Q: The target is a cell wall-associated NlpC family hydrolase from Nonomuraea: MTRKRPALAAVLLFCCMGSGYESVNAGERALNAALEMRGVPYSWGGGGANGPSFGIGRGATTVGFDCSGLTQYAWARAGVRIKRTARGQWRNGWPVPEGQVRPGDLVFYDSNPVSPGPEHVGIAVDGERIVHASSTGGFVTFAPLVRRGYMGAVRPAETAPTTSEAATG

The starting nanobody, numbered sequentially along its chain, is: QVQLQESGGGLVQAGGSLRLSCAASGYTVSTLIVGWYRQAPGKEREFVAAIFGGDITAYADSVKGRFTISRDNAKNTVYLQMNSLKPEDTAVYYCAATTALGETIREYWGQGTQVTVSS

The predicted pose of the binder on its target:
Amino acid sequence: MTRKRPALAAVLLFCCMGSGYESVNAGERALNAALEMRGVPYSWGGGGANGPSFGIGRGATTVGFDCSGLTQYAWARAGVRIKRTARGQWRNGWPVPEGQVRPGDLVFYDSNPVSPGPEHVGIAVDGERIVHASSTGGFVTFAPLVRRGYMGAVRPAETAPTTSEAATG
Amino acid sequence: QVQLQESGGGLVQAGGSLRLSCAASGYTVSTLIVGWYRQAPGKEREFVAAIFGGDITAYADSVKGRFTISRDNAKNTVYLQMNSLKPEDTAVYYCAATTALGETIREYWGQGTQVTVSS
Repeated sequence: MTRKRPALAAVLLFCCMGSGYESVNAGERALNAALEMRGVPYSWGGGGANGPSFGIGRGATTVGFDCSGLTQYAWARAGVRIKRTARGQWRNGWPVPEGQVRPGDLVFYDSNPVSPGPEHVGIAVDGERIVHASSTGGFVTFAPLVRRGYMGAVRPAETAPTTSEAATG
Repeated sequence: QVQLQESGGGLVQAGGSLRLSCAASGYTVSTLIVGWYRQAPGKEREFVAAIFGGDITAYADSVKGRFTISRDNAKNTVYLQMNSLKPEDTAVYYCAATTALGETIREYWGQGTQVTVSS
């Protein structure tokens, strides 16, 4: 399995820095919201559009996020509603071609190939890293985008279904 | 390194109010995740309230509507306003903070402050 590292995120960040511009796309807003959550504990079944919460089962005593709760929160802060589960998020976004991942895109992993669909999701920081709620006992933190189980990426499809670069949507 | 100092505990009659303070040093409070926990004698420590990035807050069900957590960046301090206090709120209250330093996540705890609510 070969993973690729797109350079698109670096170009976008460079173009947006230091210009005093007024347009920040929804993906960048979602990413910024997720970055503000770094250090929040992982909580199985925890969190969602309204922020961290108690989870369920093994997460019932921890206030935080699971992987798809963090992504739902992040995109809610950008004004975009996405599904609560990683599988739902995978099924309801625009596919992002290999090498075209941008800040804010949802990146999916299937670490258990015998079960259908993705078990994990993170938010692209750039072409090399994600921010994610890692796992039980962990926190919202950075991880490599290129890693075992990579399934692909999607871009949430609410108001900007176009492939335009981060224009208003 | 982060140091946390709680204050504002004391004795209060049921129905009264107290405001706890958690003063942070060694780190800017606006970049911390700060929580309040409490422990009554013979019981496990339990979550009370937390303030996260973007001033997002969370509360235990037992304190929702009565307690409010807030942050004052100018004083580098997090507050827990406790209203409508009940005897079951009696506990040692601890401030705890989590930082994200690059790839490292660290937790810090204060010494605790006693809150006693008389019936």

A: All structures and effects on binding here are computed predictions, not measurements.

Q: What happens on changing the binder's isoleucine 33 to threonine and isoleucine 105 to proline?

A: The design ranks far worse. Originally, Ile33 in CDR1 rests against target Gly39 and Val40, and Ile105 in CDR3 against Gly39 and Phe139. The variant has no reliable placement, perhaps because it loses nonpolar surface, though neither change is isolated.

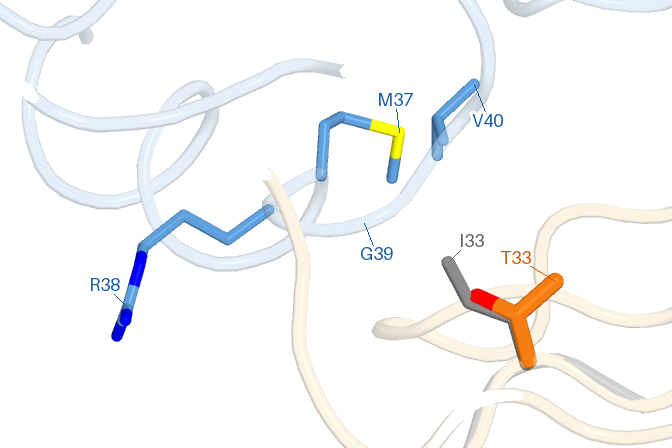
Isoleucine 33 to threonine is overlaid on the earlier pose near target Gly39 and Val40, with the old side chain gray, the new orange and target residues blue. Only one of the repeated predictions is pictured each time, with dashes for its possible hydrogen bonds; some don't hold up in repeat predictions, and the text doesn't count them.

Q: What about isoleucine 105 to tryptophan with glutamate 107 to glycine?

A: This also ranks far worse than the start. Binder Ile105 lies against target Phe139, which Glu107 only grazes; afterward the pose is uncertain. Tryptophan may be too bulky, or glycine may loosen CDR3.

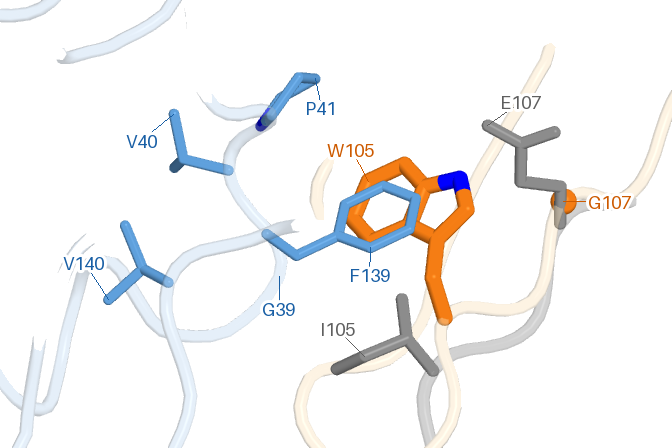
Isoleucine 105 to tryptophan and glutamate 107 to glycine are overlaid on the earlier pose near target Gly39 and Phe139.

Q: And phenylalanine 52 to leucine?

A: It ranks far worse, leaving the start as the running best. Phe52 in CDR2 covers target Met37, Val40 and Pro52, while the leucine variant finds no convincing position. That nonpolar patch may need the broad aromatic ring.

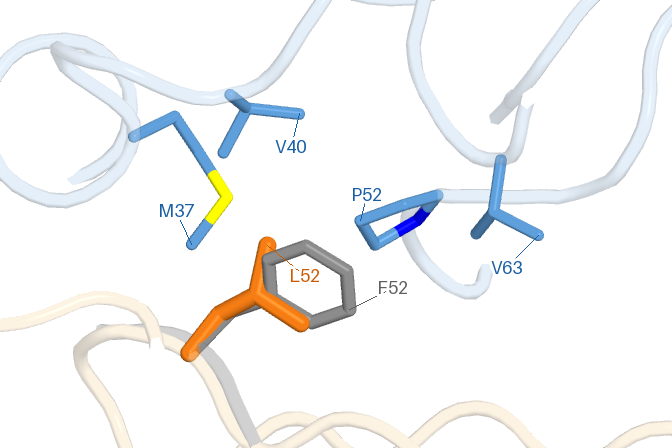
Phenylalanine 52 to leucine is overlaid on the earlier pose beside target Met37, Val40 and Pro52.

Q: How does isoleucine 105 to proline fare with glutamate 107 to arginine?

A: The pair ranks better and becomes the running best. Pro105 stays against target Phe139 but leaves Gly39, and Arg107 has no lasting partner. Binder Thr98, Ala100 and Glu103 also lose packing, so the contacts don't explain the gain. Proline is tolerated here, which casts suspicion on Thr33 in the first step.

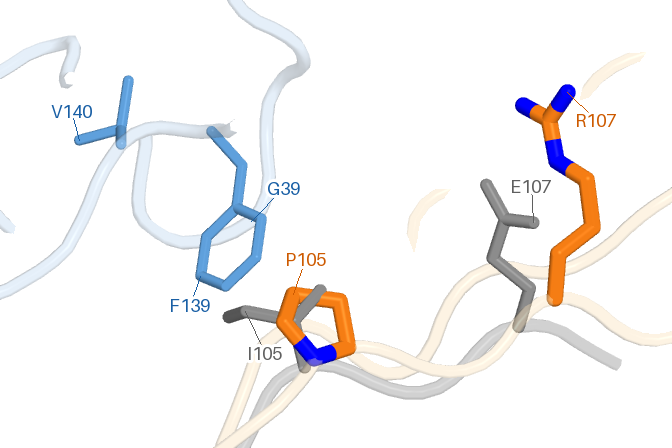
Isoleucine 105 to proline and glutamate 107 to arginine appear with target Gly39, Phe139 and Val140.

Q: What comes of isoleucine 56 to arginine plus leucine 101 to glutamate?

A: Together they rank far worse. Beforehand, Ile56 in CDR2 leans on target Met37, and Leu101 in CDR3 brushes Arg38; afterward no dependable pose emerges. Placing a charge beside nonpolar Met37 may be costly, but either change could be responsible.

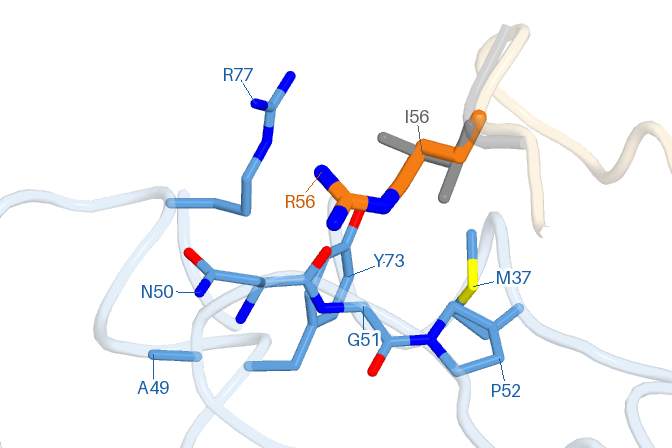
Isoleucine 56 to arginine is overlaid on the earlier pose near target Met37, Pro52 and Tyr73.

Q: And glycine 54 to arginine with alanine 100 to arginine?

A: The ranking is about level, so neither is kept. In CDR2, Arg54 skims target Glu36 as glycine does. In CDR3, Ala100's faint contacts give way to Arg100 lying along target Arg38 and hydrogen bonding to Glu36's backbone. Binder Phe52 and Thr98 also gain packing, without evident benefit.

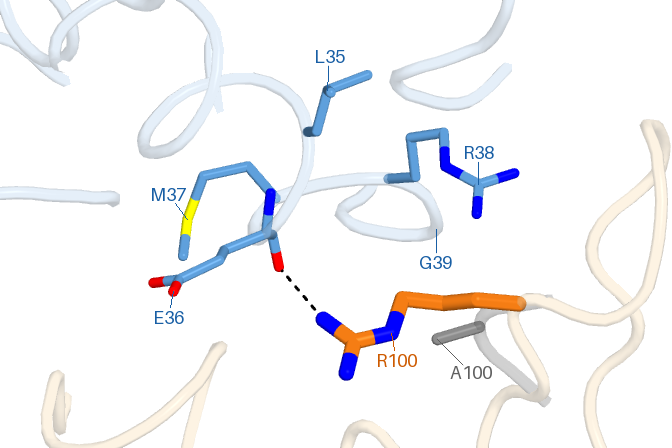
Alanine 100 to arginine is shown with target Glu36, Arg38 and Gly39.

Q: What follows from glycine 53 to alanine and proline 105 to methionine?

A: This step ranks far worse. Gly53 in CDR2 lightly meets target Glu36 and Met37, and binder Pro105 sits against Phe139, but the variant cannot be placed confidently. Glycine and proline both shape backbones, so either loop may be disturbed.

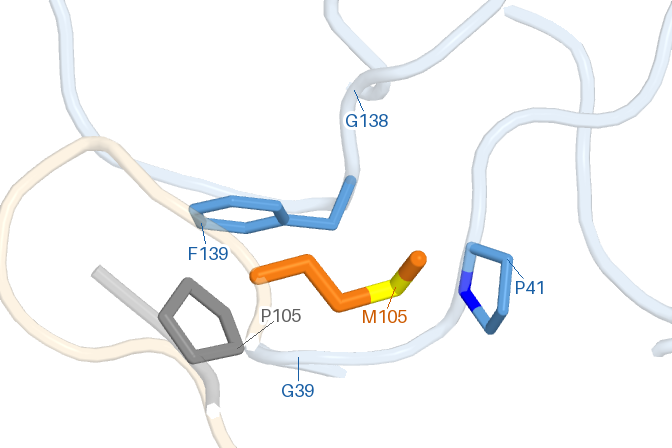
Proline 105 to methionine is shown with target Gly39, Pro41 and Phe139.

Q: How about phenylalanine 52 to lysine?

A: Lysine ranks far worse. The ring's contacts with target Val40 and Pro52 give way to an uncertain pose. As with leucine, losing the aromatic face is a plausible cause, here compounded by charge.

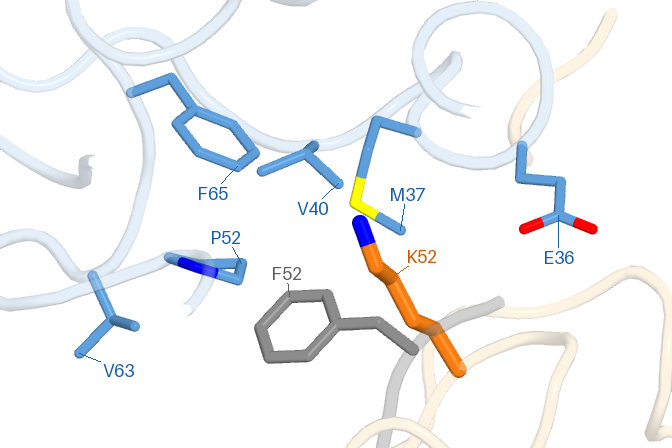
Phenylalanine 52 to lysine is overlaid on the earlier pose near target Val40, Pro52 and Val63.

Q: What does leucine 101 to phenylalanine do?

A: It ranks about the same, and leucine stays. Both side chains only brush target Arg38, suggesting that a larger ring finds little to cover here.

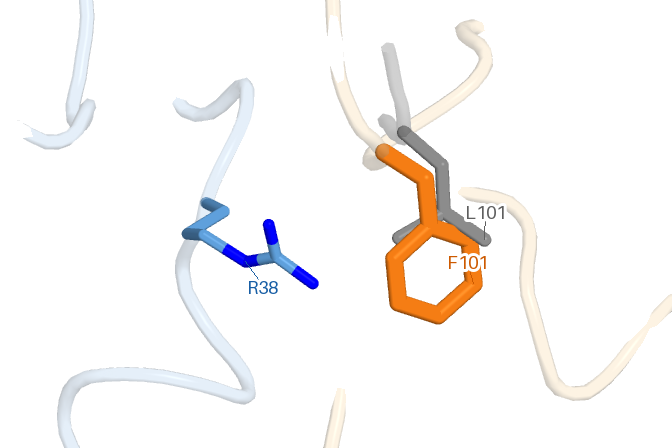
Leucine 101 to phenylalanine appears beside target Arg38.

Q: And glycine 102 to glutamate?

A: That ranks better and is carried forward. Gly102 in CDR3 grazes target Arg38, whereas Glu102 makes no persistent contact. The contacts offer no explanation, though glutamate might restrict the loop's flexibility.

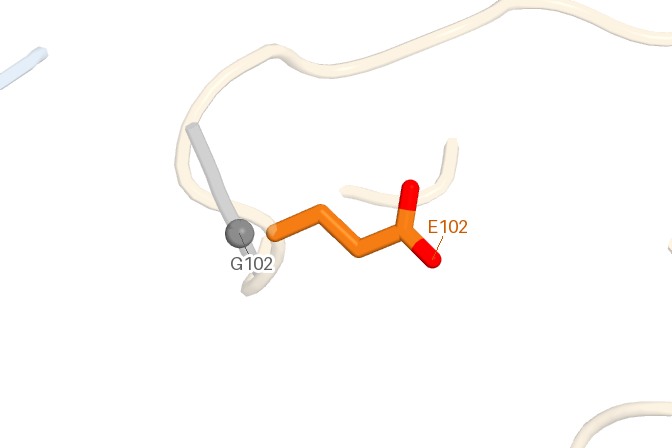
Glycine 102 to glutamate is shown with no target residue near enough to draw.

Q: What about alanine 100 to arginine on its own?

A: Now it ranks better, giving a new running best. Alanine only skims target Arg38 and Gly39, while the longer arginine hydrogen bonds to Glu36's backbone. That bond also forms in the earlier, level pairing, so any benefit may depend on the binder's residues at 54 or 102.

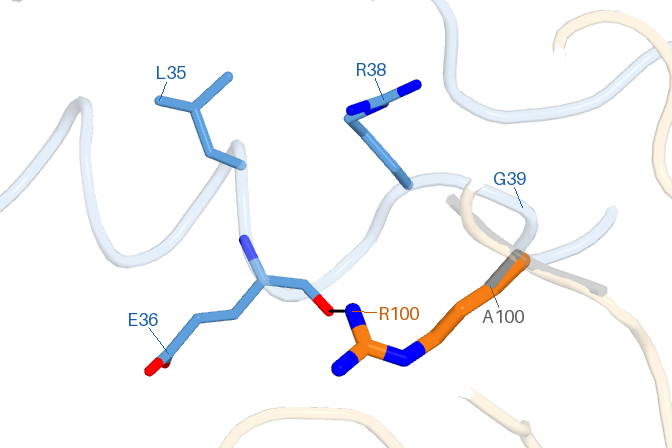
Alanine 100 to arginine appears with target Leu35, Glu36, Arg38 and Gly39.

Q: How does isoleucine 33 to asparagine turn out?

A: Asparagine ranks better and is kept. It trades nonpolar contact with target Gly39 and Val40 for a hydrogen bond to Arg38's backbone. Binder Thr98 also bonds to target Gly39's backbone and meets Phe139, while binder Phe52 reaches Val63 and Ile56 eases away from Tyr73. The amide seems well matched to this target loop's backbone.

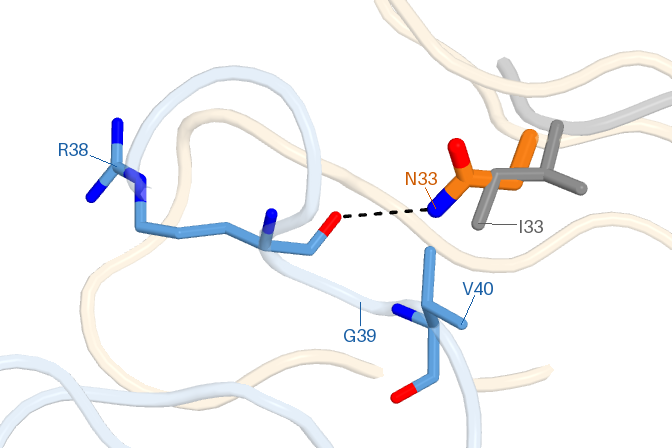
Isoleucine 33 to asparagine is shown with target Arg38, Gly39 and Val40.

Q: And asparagine 33 to glycine?

A: The result ranks far worse. Glycine loses the bond to target Arg38 and holds no stable contact, although binder Arg100 gains packing against that residue. This suggests that the asparagine side chain matters.

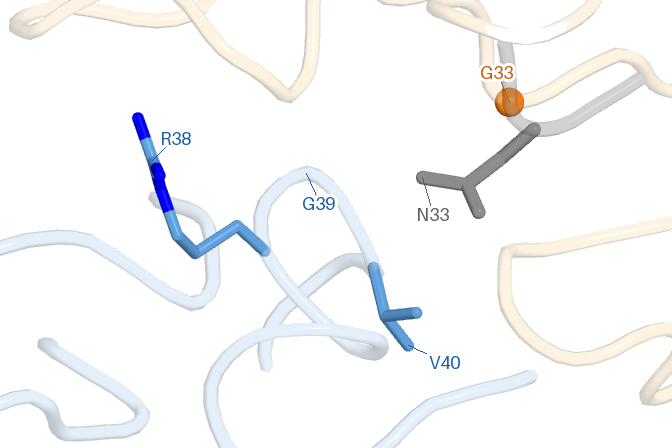
Asparagine 33 to glycine appears beside target Arg38, Gly39 and Val40.

Q: What happens with isoleucine 56 to asparagine?

A: The ranking hardly moves, so isoleucine remains. Its glancing contacts with target Met37, Pro52 and Tyr73 become closer contact with Pro52 and a hydrogen bond to Tyr73. Binder Arg100 and Arg107 gain packing too. The cost of drawing an amide out of water may offset these additions.

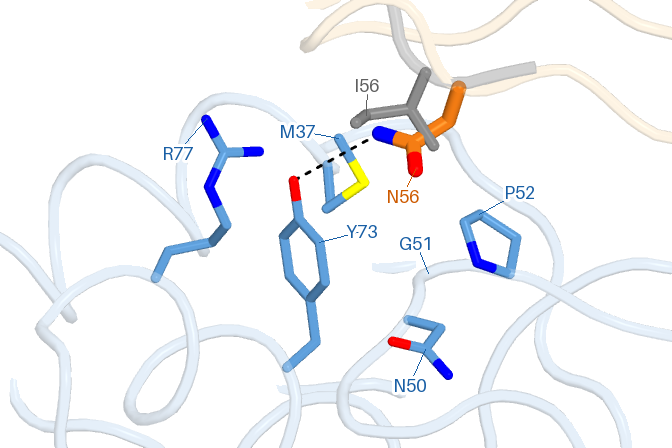
Isoleucine 56 to asparagine is shown with target Met37, Pro52 and Tyr73.

Q: What about glycine 54 to arginine with threonine 99 to asparagine?

A: This step ranks better, and both changes enter the running best. Where glycine grazes target Glu36, Arg54 makes a salt bridge and a backbone hydrogen bond. Position 99 in CDR3 gives up faint contacts with target Arg38 and Gly39. Binder Phe52 gains target Met37 and Arg107 gains Phe139, while Arg100 loses its bond to Glu36. The charge pairing may help, but it is absent from the earlier Arg54 variant, and neither change is isolated.

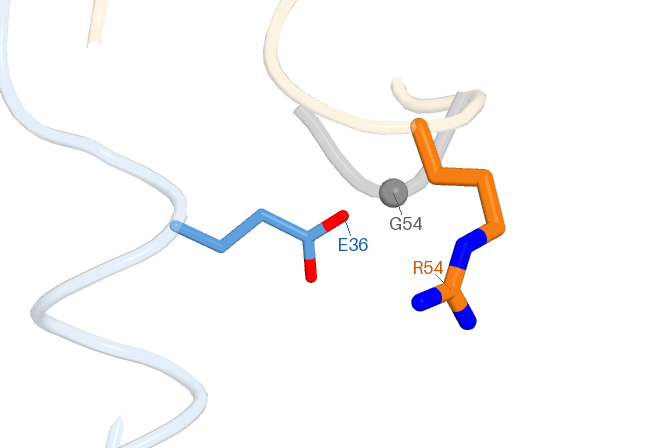
Glycine 54 to arginine appears beside target Glu36.

Q: And asparagine 33 to aspartate with arginine 106 to lysine?

A: They rank far worse and are dropped. Asp33 bonds to the target backbone at Val40 instead of Arg38, and binder Pro105 loses contact with Gly39. In CDR3, Lys106 brushes target Phe139 just as arginine does. Aspartate's lack of a side-chain hydrogen bond donor may be the cause, although lysine cannot be cleared.

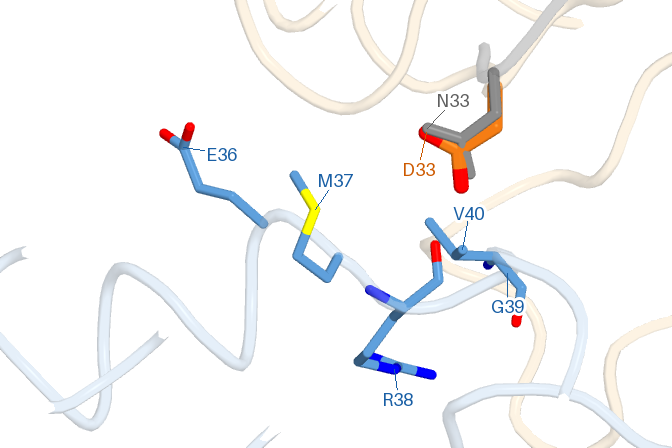
Asparagine 33 to aspartate is shown with target Arg38, Gly39 and Val40.

Q: Which design ranks best overall?

A: The one carrying Asn33, Arg54, Asn99, Arg100, Glu102, Pro105 and Arg107. It ranks far better than the start and has a confident predicted interface: QVQLQESGGGLVQAGGSLRLSCAASGYTVSTLNVGWYRQAPGKEREFVAAIFGRDITAYADSVKGRFTISRDNAKNTVYLQMNSLKPEDTAVYYCAATNRLEETPRRYWGQGTQVTVSS

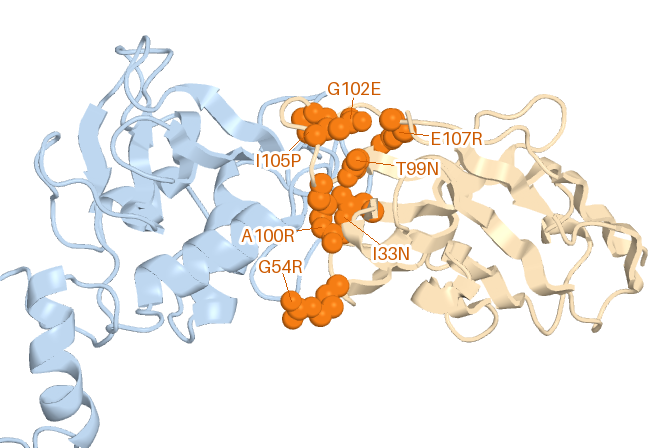
The whole final complex shows the target in pale blue and the binder in pale orange, with side chains that differ from the start as orange spheres.

Q: What does this target want from a binder?

A: The predictions favor an aromatic ring at binder position 52, covering target Met37, Val40, Pro52 and Val63. Alongside it, framework Phe47 meets target Phe54 and Val63, and binder Ile56 meets target Pro52.

They also favor polar partners along the target's Glu36 to Gly39 stretch. The binder's Asn33 amide and Thr98 engage that backbone, while its long, positive Arg54 and Arg100 reach Glu36. Nearby, binder Pro105 and Arg107 lie against target Phe139, and binder Glu103 pairs with target Arg129 and contacts Thr141 and Phe142.

The predictions disfavor leucine or lysine at binder position 52 and glycine at 33. Threonine or aspartate at 33, arginine at 56, and tryptophan or methionine at 105 are also suspect, though seen only in paired changes.